Interviewer: What is the target, and where does the binder sit on it?

Designer: It is a bacterial metal-binding protein, or possibly one domain of it. The site spans several strands and neighbouring loops, mixing aromatic, polar and charged side chains.

Interviewer: The target sequence is: MEIDAVKHAGPQTLAALETLLRAVRKHSALVERTPGSFYRKSKAHLHFHEDPAGTFADLKLGAATFTRIRATTPEEQARLLALIEQSLAS

The starting design, a 68-residue minibinder, is: QSVVEVIDEFFERVFVAERDRASRSELEALYNDLLRARAEYRVEIGELSEKKQKDFEDLFSMIRELMA

Predicted structure:
């Protein structure tokens, strides 16, 4: 069983993230090309995926590497939002 | 499967290709899949809004940038 088997977040998972997604959508530096997948300057930046263990995000931090961040609980989502904002302060 | 869903799936494939630093041969295969989809869905693409038609065209340039 692949721990990193990635499934793009479906409609129900995206609905559960609505408060977080509304905050992310306020950032004009990000373009949401598909629901839950965000690009910065035409480069992949943030997307959400689901796993039996929960909801996760891949976020580009620093030197163009992606970090997988758990975003299942409201506390995790608040922490993720702070990281997203940090990633945009280039 | 609707053409809008096909386009959304290609955007996710491009995201993953960048995230995983897909090889040139993998990017060429993705580009060829997109060409095949353009031919297969030609009529449906022409019926989309101008914005969605541009989204489809952006996929080609996005893949080319990854190959650069």
């Amino acid at each position: 069983m692949e721990i990193d088997a990635v499934k793009h977040a479906g409609p129900q998972t995206l609905a559960a993230l609505e408060t977080l997604l509304r905050a992310v959508r306020k950032h004009s530096a990000l373009v949401e090309r598909t629901p839950g997948s965000f690009y910065r300057k035409s480069k992949a930046h943030l997307h959400f995926h689901e796993d039996p263990a929960g909801t996760f995000a891949d976020l580009k931090l620093g030197a163009a590497t992606f970090t997988r961040i758990r975003a299942t609980t409201p506390e995790e989502q608040a922490r993720l939002l702070a990281l997203i904002e940090q990633s945009l302060a280039s | 499967q609707s053409v809008v869903e096909v386009i959304d799936e290609f955007f996710e494939r491009v995201f993953v290709a960048e995230r995983d630093r897909a090889s040139r041969s993998e990017l060429e295969a993705l580009y060829n899949d997109l060409l095949r989809a353009r031919a297969e869905y030609r009529v449906e693409i022409g019926e989309l809004s101008e914005k969605k038609q541009k989204d489809f065209e952006d996929l080609f340039s996005m893949i080319r940038e990854l190959m650069a």

How do they meet?

Designer: All structures and outcomes here are computed rather than measured, with each substitution's effect inferred from a predicted interface. The binder's first helix presents Asp8, Phe11, Glu12, Phe15, Glu18 and Arg19, and its third adds Asp55, Asp58 and Met62.

Interviewer: Is this binder improved by V16E?

Designer: It appears so; predicted binding improves. Like valine, this first-helix glutamate only grazes target His47, while binder Phe11 gains packing against target Tyr39. The contacts at position 16 don't explain the gain. This variant becomes the working design.

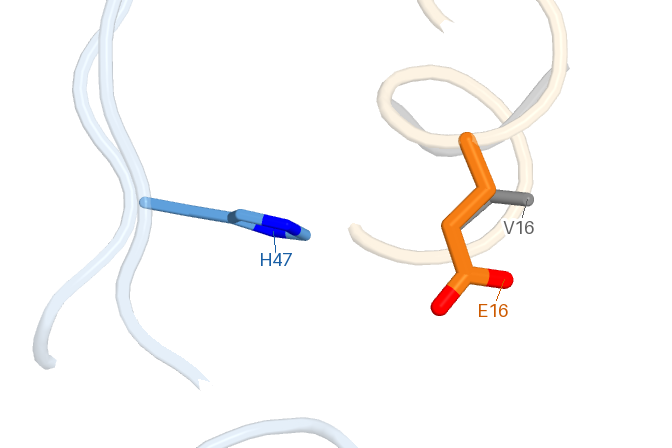
V16E beside target His47, with the old side chain gray, the new one orange and target residues blue. Only one of the repeated predictions is pictured each time, with dashes for its possible hydrogen bonds; the discussion ignores those that don't recur across predictions.

Interviewer: Would F15L tighten or loosen the grip on the target?

Designer: Loosen it greatly, the prediction says. Binder Phe15 nestles among target Tyr39, Ala44, His45, Leu46, His47 and Phe66, and with leucine the binder cannot be placed reliably. A smaller, nonaromatic side chain probably fills that patch poorly.

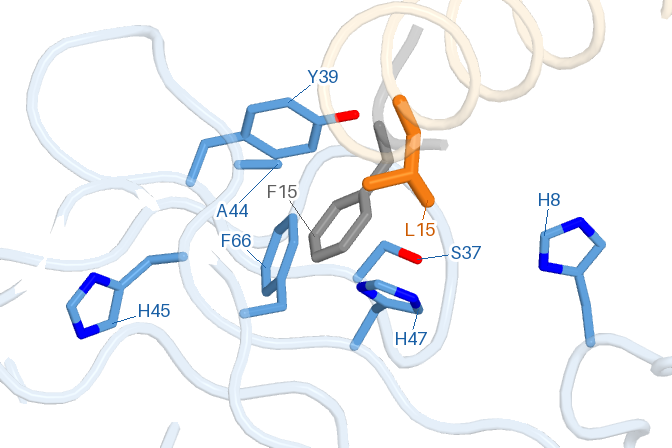
F15L with target Tyr39, Ala44, His47 and Phe66.

Interviewer: Does M62N sacrifice binding strength?

Designer: No, predicted strength improves. On the binder's third helix, methionine rests against target Tyr39, whereas asparagine hydrogen-bonds to the backbone of target Ser42. An amide may suit that loop better. The binder also shifts: its Asp8 gains a salt bridge to target Arg33, and its Phe15 trades target Tyr39 for target Asp58. The working design takes on M62N.

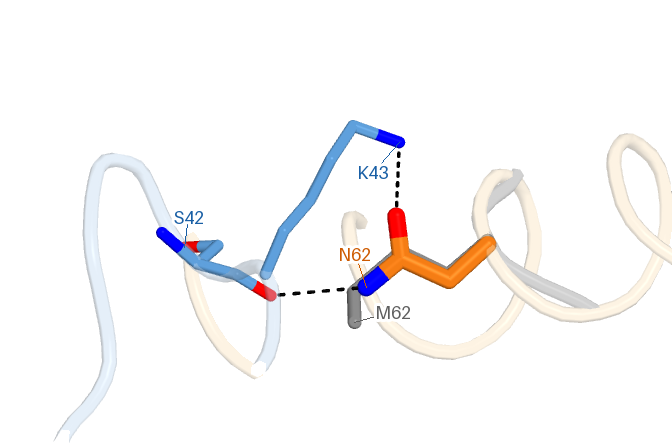
M62N near target Ser42 and Lys43, with the old binder laid onto the new pose.

Interviewer: Does F11T make a better binder?

Designer: It appears not; predicted binding worsens sharply. Binder Phe11 lies against target Arg33, Tyr39 and Ser42. Threonine keeps the backbone hydrogen bond to Tyr39 but exchanges Ser42 for target Thr34, as the binder moves and its Asp8 loses the salt bridge. The ring may help hold the orientation.

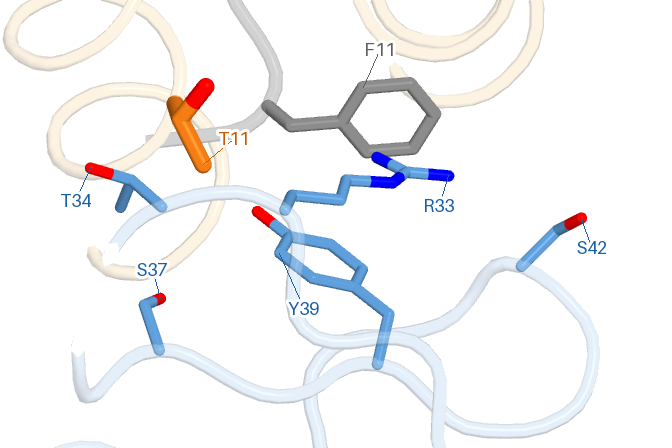
F11T with target Arg33, Thr34, Tyr39 and Ser42.

Interviewer: Would E18R+D58T tighten or loosen the hold?

Designer: It is predicted to loosen it severely, leaving no dependable docking arrangement. In the working design, binder Glu18 pairs with target Lys60, and binder Asp58 hydrogen-bonds to target Ser42. Arginine could repel that lysine, but either substitution may be responsible.

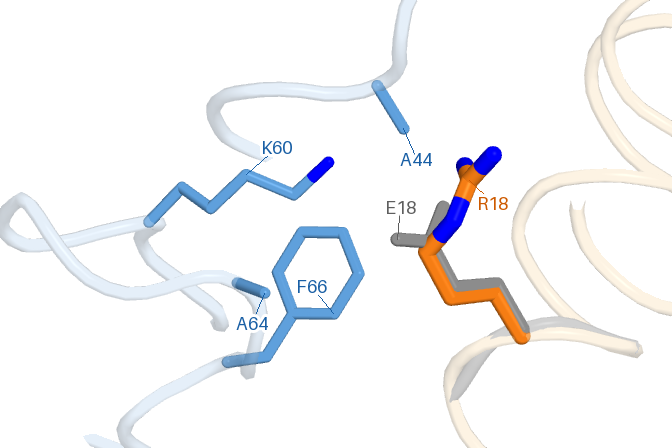
E18R near target Lys60 and Phe66, with the variant laid onto the earlier design's pose.

Interviewer: Does D8S+E12Q cost binding strength?

Designer: Yes, a great deal of predicted strength, and the binder's placement becomes uncertain. Its Asp8 normally pairs with target Arg33, and its Glu12 hydrogen-bonds to target His8 and His47. Removing negative charge may matter, though the two effects can't be separated.

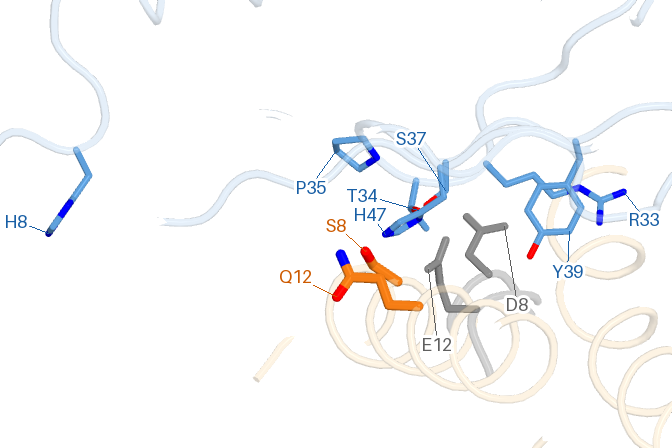
D8S+E12Q with target His8, Arg33, Thr34 and His47.

Interviewer: Is the binder improved by E12P+F15Y?

Designer: It appears not; modelled binding is far worse. Binder Tyr15 adds a hydrogen bond to target Asp58, but Pro12 loses the glutamate's hydrogen bonds and merely brushes target Tyr39. Binder Asp8 and Arg19 also lose their salt bridges. Proline tends to disrupt helices, making it the likelier cause.

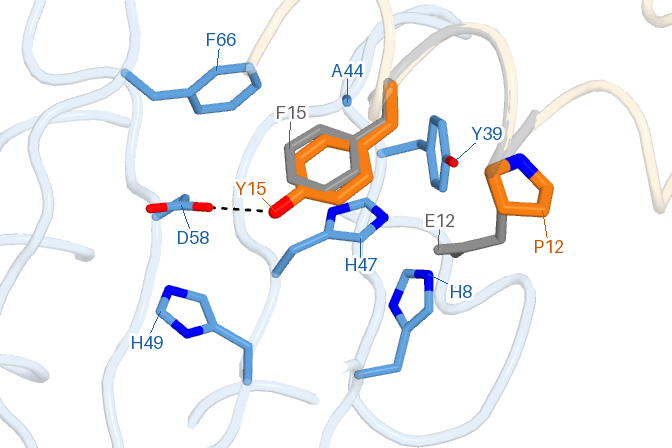
E12P+F15Y with target His8, Tyr39, His47 and Asp58.

Interviewer: Would E50A+N62M tighten or loosen the grip?

Designer: Loosen it, by prediction. Position 50, on the binder's third helix, makes no lasting target contact either way. Restoring Met62 swaps the hydrogen bond to target Ser42 for packing on target Tyr39, and the binder shifts again. That fits the earlier preference for asparagine.

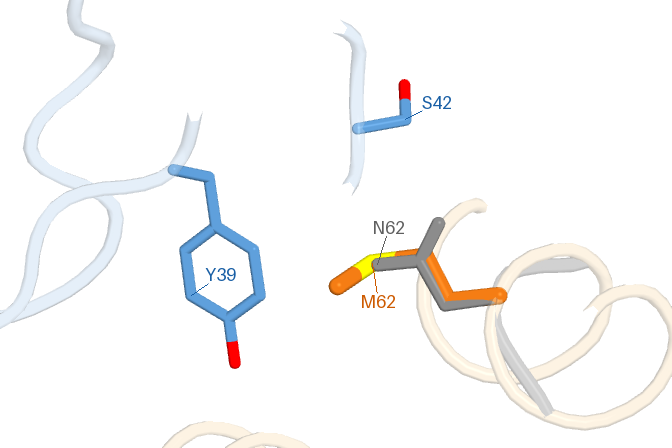
N62M near target Tyr39 and Ser42, with the old binder laid onto the new pose.

Interviewer: Does F11Y sacrifice strength?

Designer: No, predicted strength is roughly preserved. Tyrosine keeps phenylalanine's contacts with target Arg33, Tyr39 and Ser42, and its hydroxyl adds no hydrogen bond to the target. The shared ring seems to be what counts. The working design keeps Phe11.

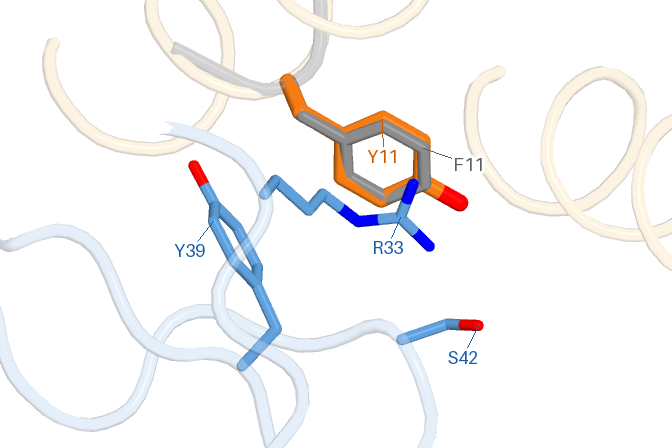
F11Y with target Arg33, Tyr39 and Ser42.

Interviewer: Is the design improved by F15Y+Q53E?

Designer: It appears so; computed binding is better. Binder Tyr15 keeps the ring's packing against target Ala44, His47, Asp58 and Phe66 and hydrogen-bonds to that aspartate, which loses its salt bridge with binder Arg19. Position 53, on the third helix, has no stable target contact before or after. Tyrosine is thus the more plausible contributor, although the added charge could help. Both substitutions join the working design.

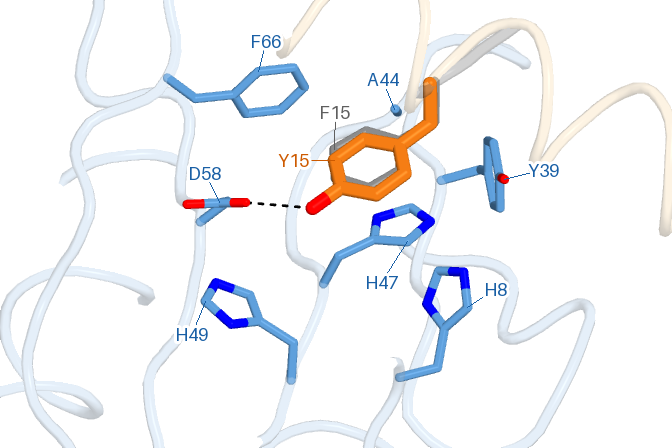
F15Y with target Ala44, His47, Asp58 and Phe66.

Interviewer: Would F11A make the grip tighter or looser?

Designer: Much looser, in the prediction. Alanine still touches target Arg33 and Tyr39 and keeps the backbone hydrogen bond, but no longer reaches target Ser42. Binder Asp55 also loses its salt bridge to Arg33. A methyl group apparently cannot replace the ring's broad surface.

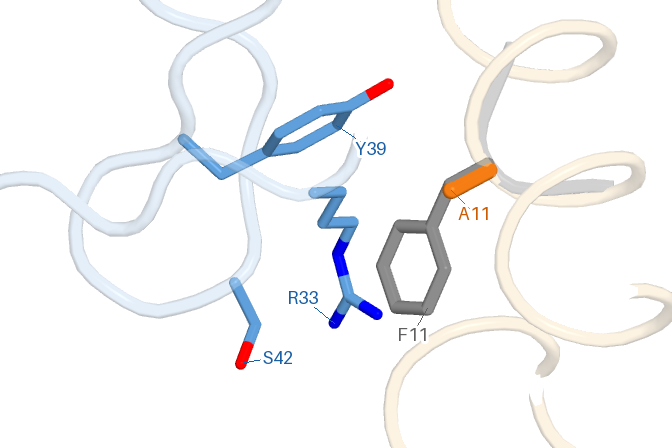
F11A with target Arg33, Tyr39 and Ser42.

Interviewer: Does I7Q+F11D give up binding strength?

Designer: Yes, the expected loss is large, and no convincing complex emerges. Ile7, on the binder's first helix, only skims target Arg33, whereas Phe11 is closely engaged. Losing the ring probably suffices to explain this, though Gln7 could contribute.

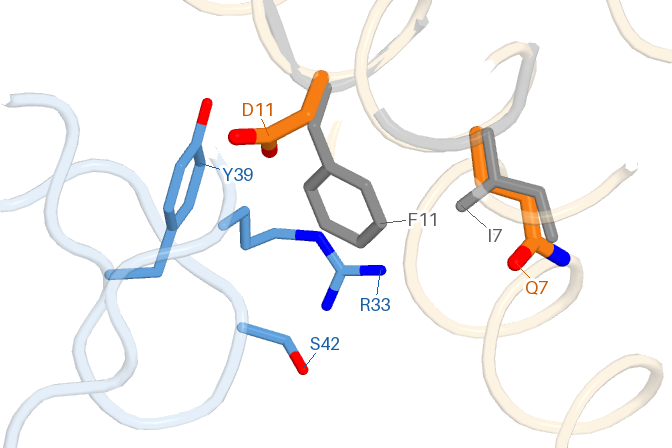
I7Q+F11D near target Arg33, Tyr39 and Ser42, with the variant laid onto the earlier design's pose.

Interviewer: Does E12L+E16H improve the binder?

Designer: It appears not; predicted binding hardly changes. Binder Glu12 hydrogen-bonds to target His8, Thr34, Ser37 and His47, while leucine makes only glancing contacts. Binder His16 loses the glutamate's faint touch on His8. Those hydrogen bonds may bring little net benefit, perhaps because glutamate must shed water to form them. The working design stays as it is.

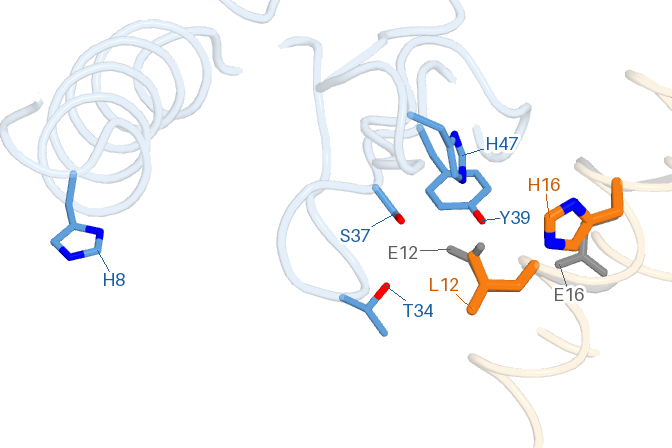
E12L+E16H with target His8, Thr34, Ser37 and His47.

Interviewer: Would F11I tighten or loosen the hold?

Designer: Loosen it markedly, according to the prediction, which finds no trustworthy binding position. Isoleucine is hydrophobic but branched, so the surface formed by target Arg33, Tyr39 and Ser42 seems to need a flat ring specifically.

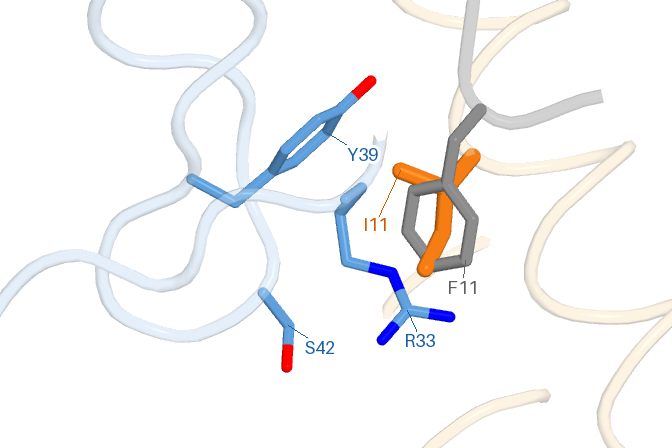
F11I with target Arg33, Tyr39 and Ser42.

Interviewer: Does R19F sacrifice binding strength?

Designer: Yes, predicted strength falls steeply, and the docking becomes unreliable. Binder Arg19 now touches target Asp58 and Phe66 only lightly, so its contacts don't explain a loss this large.

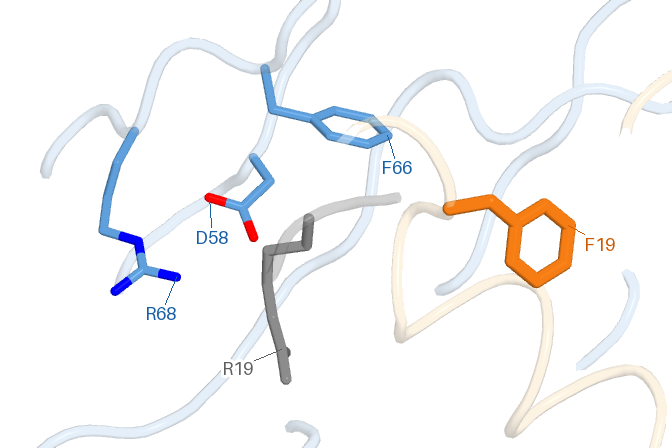
R19F near target Asp58, Phe66 and Arg68, with the variant laid onto the earlier design's pose.

Interviewer: Is the binder improved by E12H?

Designer: It appears not; modelled binding is about the same. Histidine gives up the glutamate's hydrogen bonds, instead bonding to the backbone of target Lys7 and leaning on target His8. Position 12 again looks tolerant, and the working design retains Glu12.

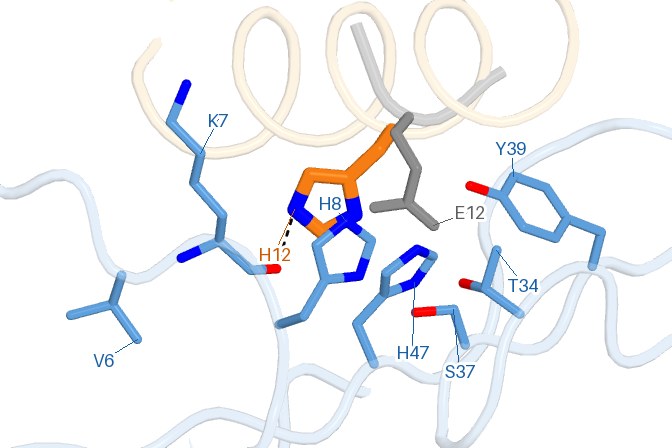
E12H with target Lys7, His8, Thr34, Ser37 and His47.

Interviewer: Would Y15N+E65L tighten or loosen the grip?

Designer: It is expected to loosen it considerably. Binder Asn15 keeps only target Ala44 from the tyrosine's partners. On the third helix, Leu65 gives up the glutamate's salt bridge with target Lys43 and scarcely reaches it. Both losses could contribute.

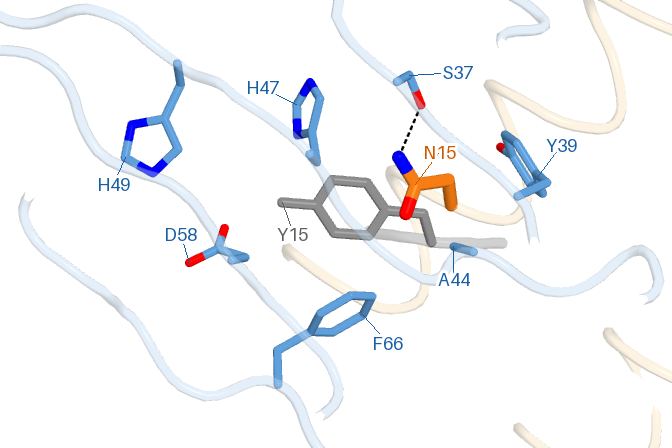
Y15N with target Ala44, His47, Asp58 and Phe66.

Interviewer: Does Y15I cost strength?

Designer: Yes, predicted strength drops heavily, with no well-defined complex. Isoleucine offers neither a ring for target His47 and Phe66 nor a hydroxyl for target Asp58. As with leucine, hydrophobicity alone seems insufficient.

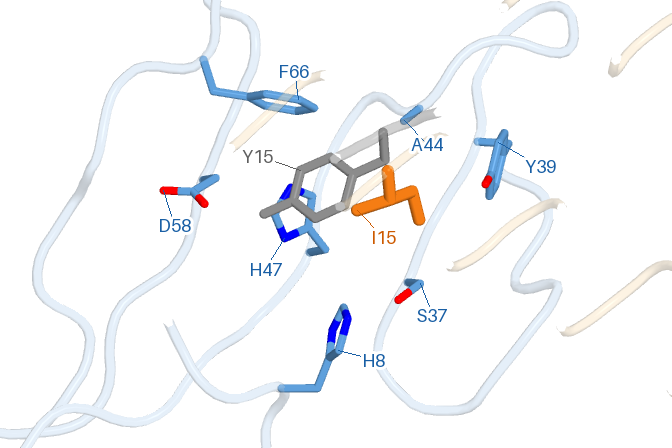
Y15I with target Ala44, His47, Asp58 and Phe66.

Interviewer: Which design comes out best overall?

Designer: The one carrying F15Y+V16E+Q53E+M62N, which has a confidently modelled interface and is predicted to bind far better than the start. Its sequence is: QSVVEVIDEFFERVYEAERDRASRSELEALYNDLLRARAEYRVEIGELSEKKEKDFEDLFSNIRELMA

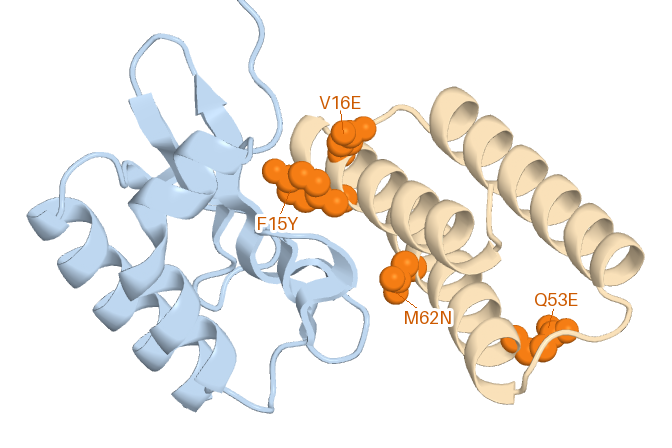
The whole final complex, with the target pale blue, the binder pale orange and side chains that differ from the start as orange spheres.

Interviewer: So what does this target want from a binder?

Designer: Above all, the predictions favor aromatic rings at positions 11 and 15 of the binder's first helix. Position 11 takes phenylalanine or tyrosine against target Arg33, Tyr39 and Ser42. Position 15 sits against target Ala44, His47 and Phe66, and tyrosine there also hydrogen-bonds to target Asp58, though its benefit appears only alongside Q53E.

Around those rings, they favor polar binder residues: asparagine over methionine at 62, facing target Ser42 and Lys43, glutamate over valine at 16, and arginine over phenylalanine at 19. The binder's acidic contacts also seem worth keeping, although none is changed on its own: Asp8 and Asp55 with target Arg33, Glu18 with target Lys60, Asp58 with target Ser42, and Glu65 with target Lys43.

Binder position 12 has more freedom than its hydrogen bonds suggest, though proline is probably best avoided. The clearest thing the predictions disfavor is a small or aliphatic side chain in place of either ring.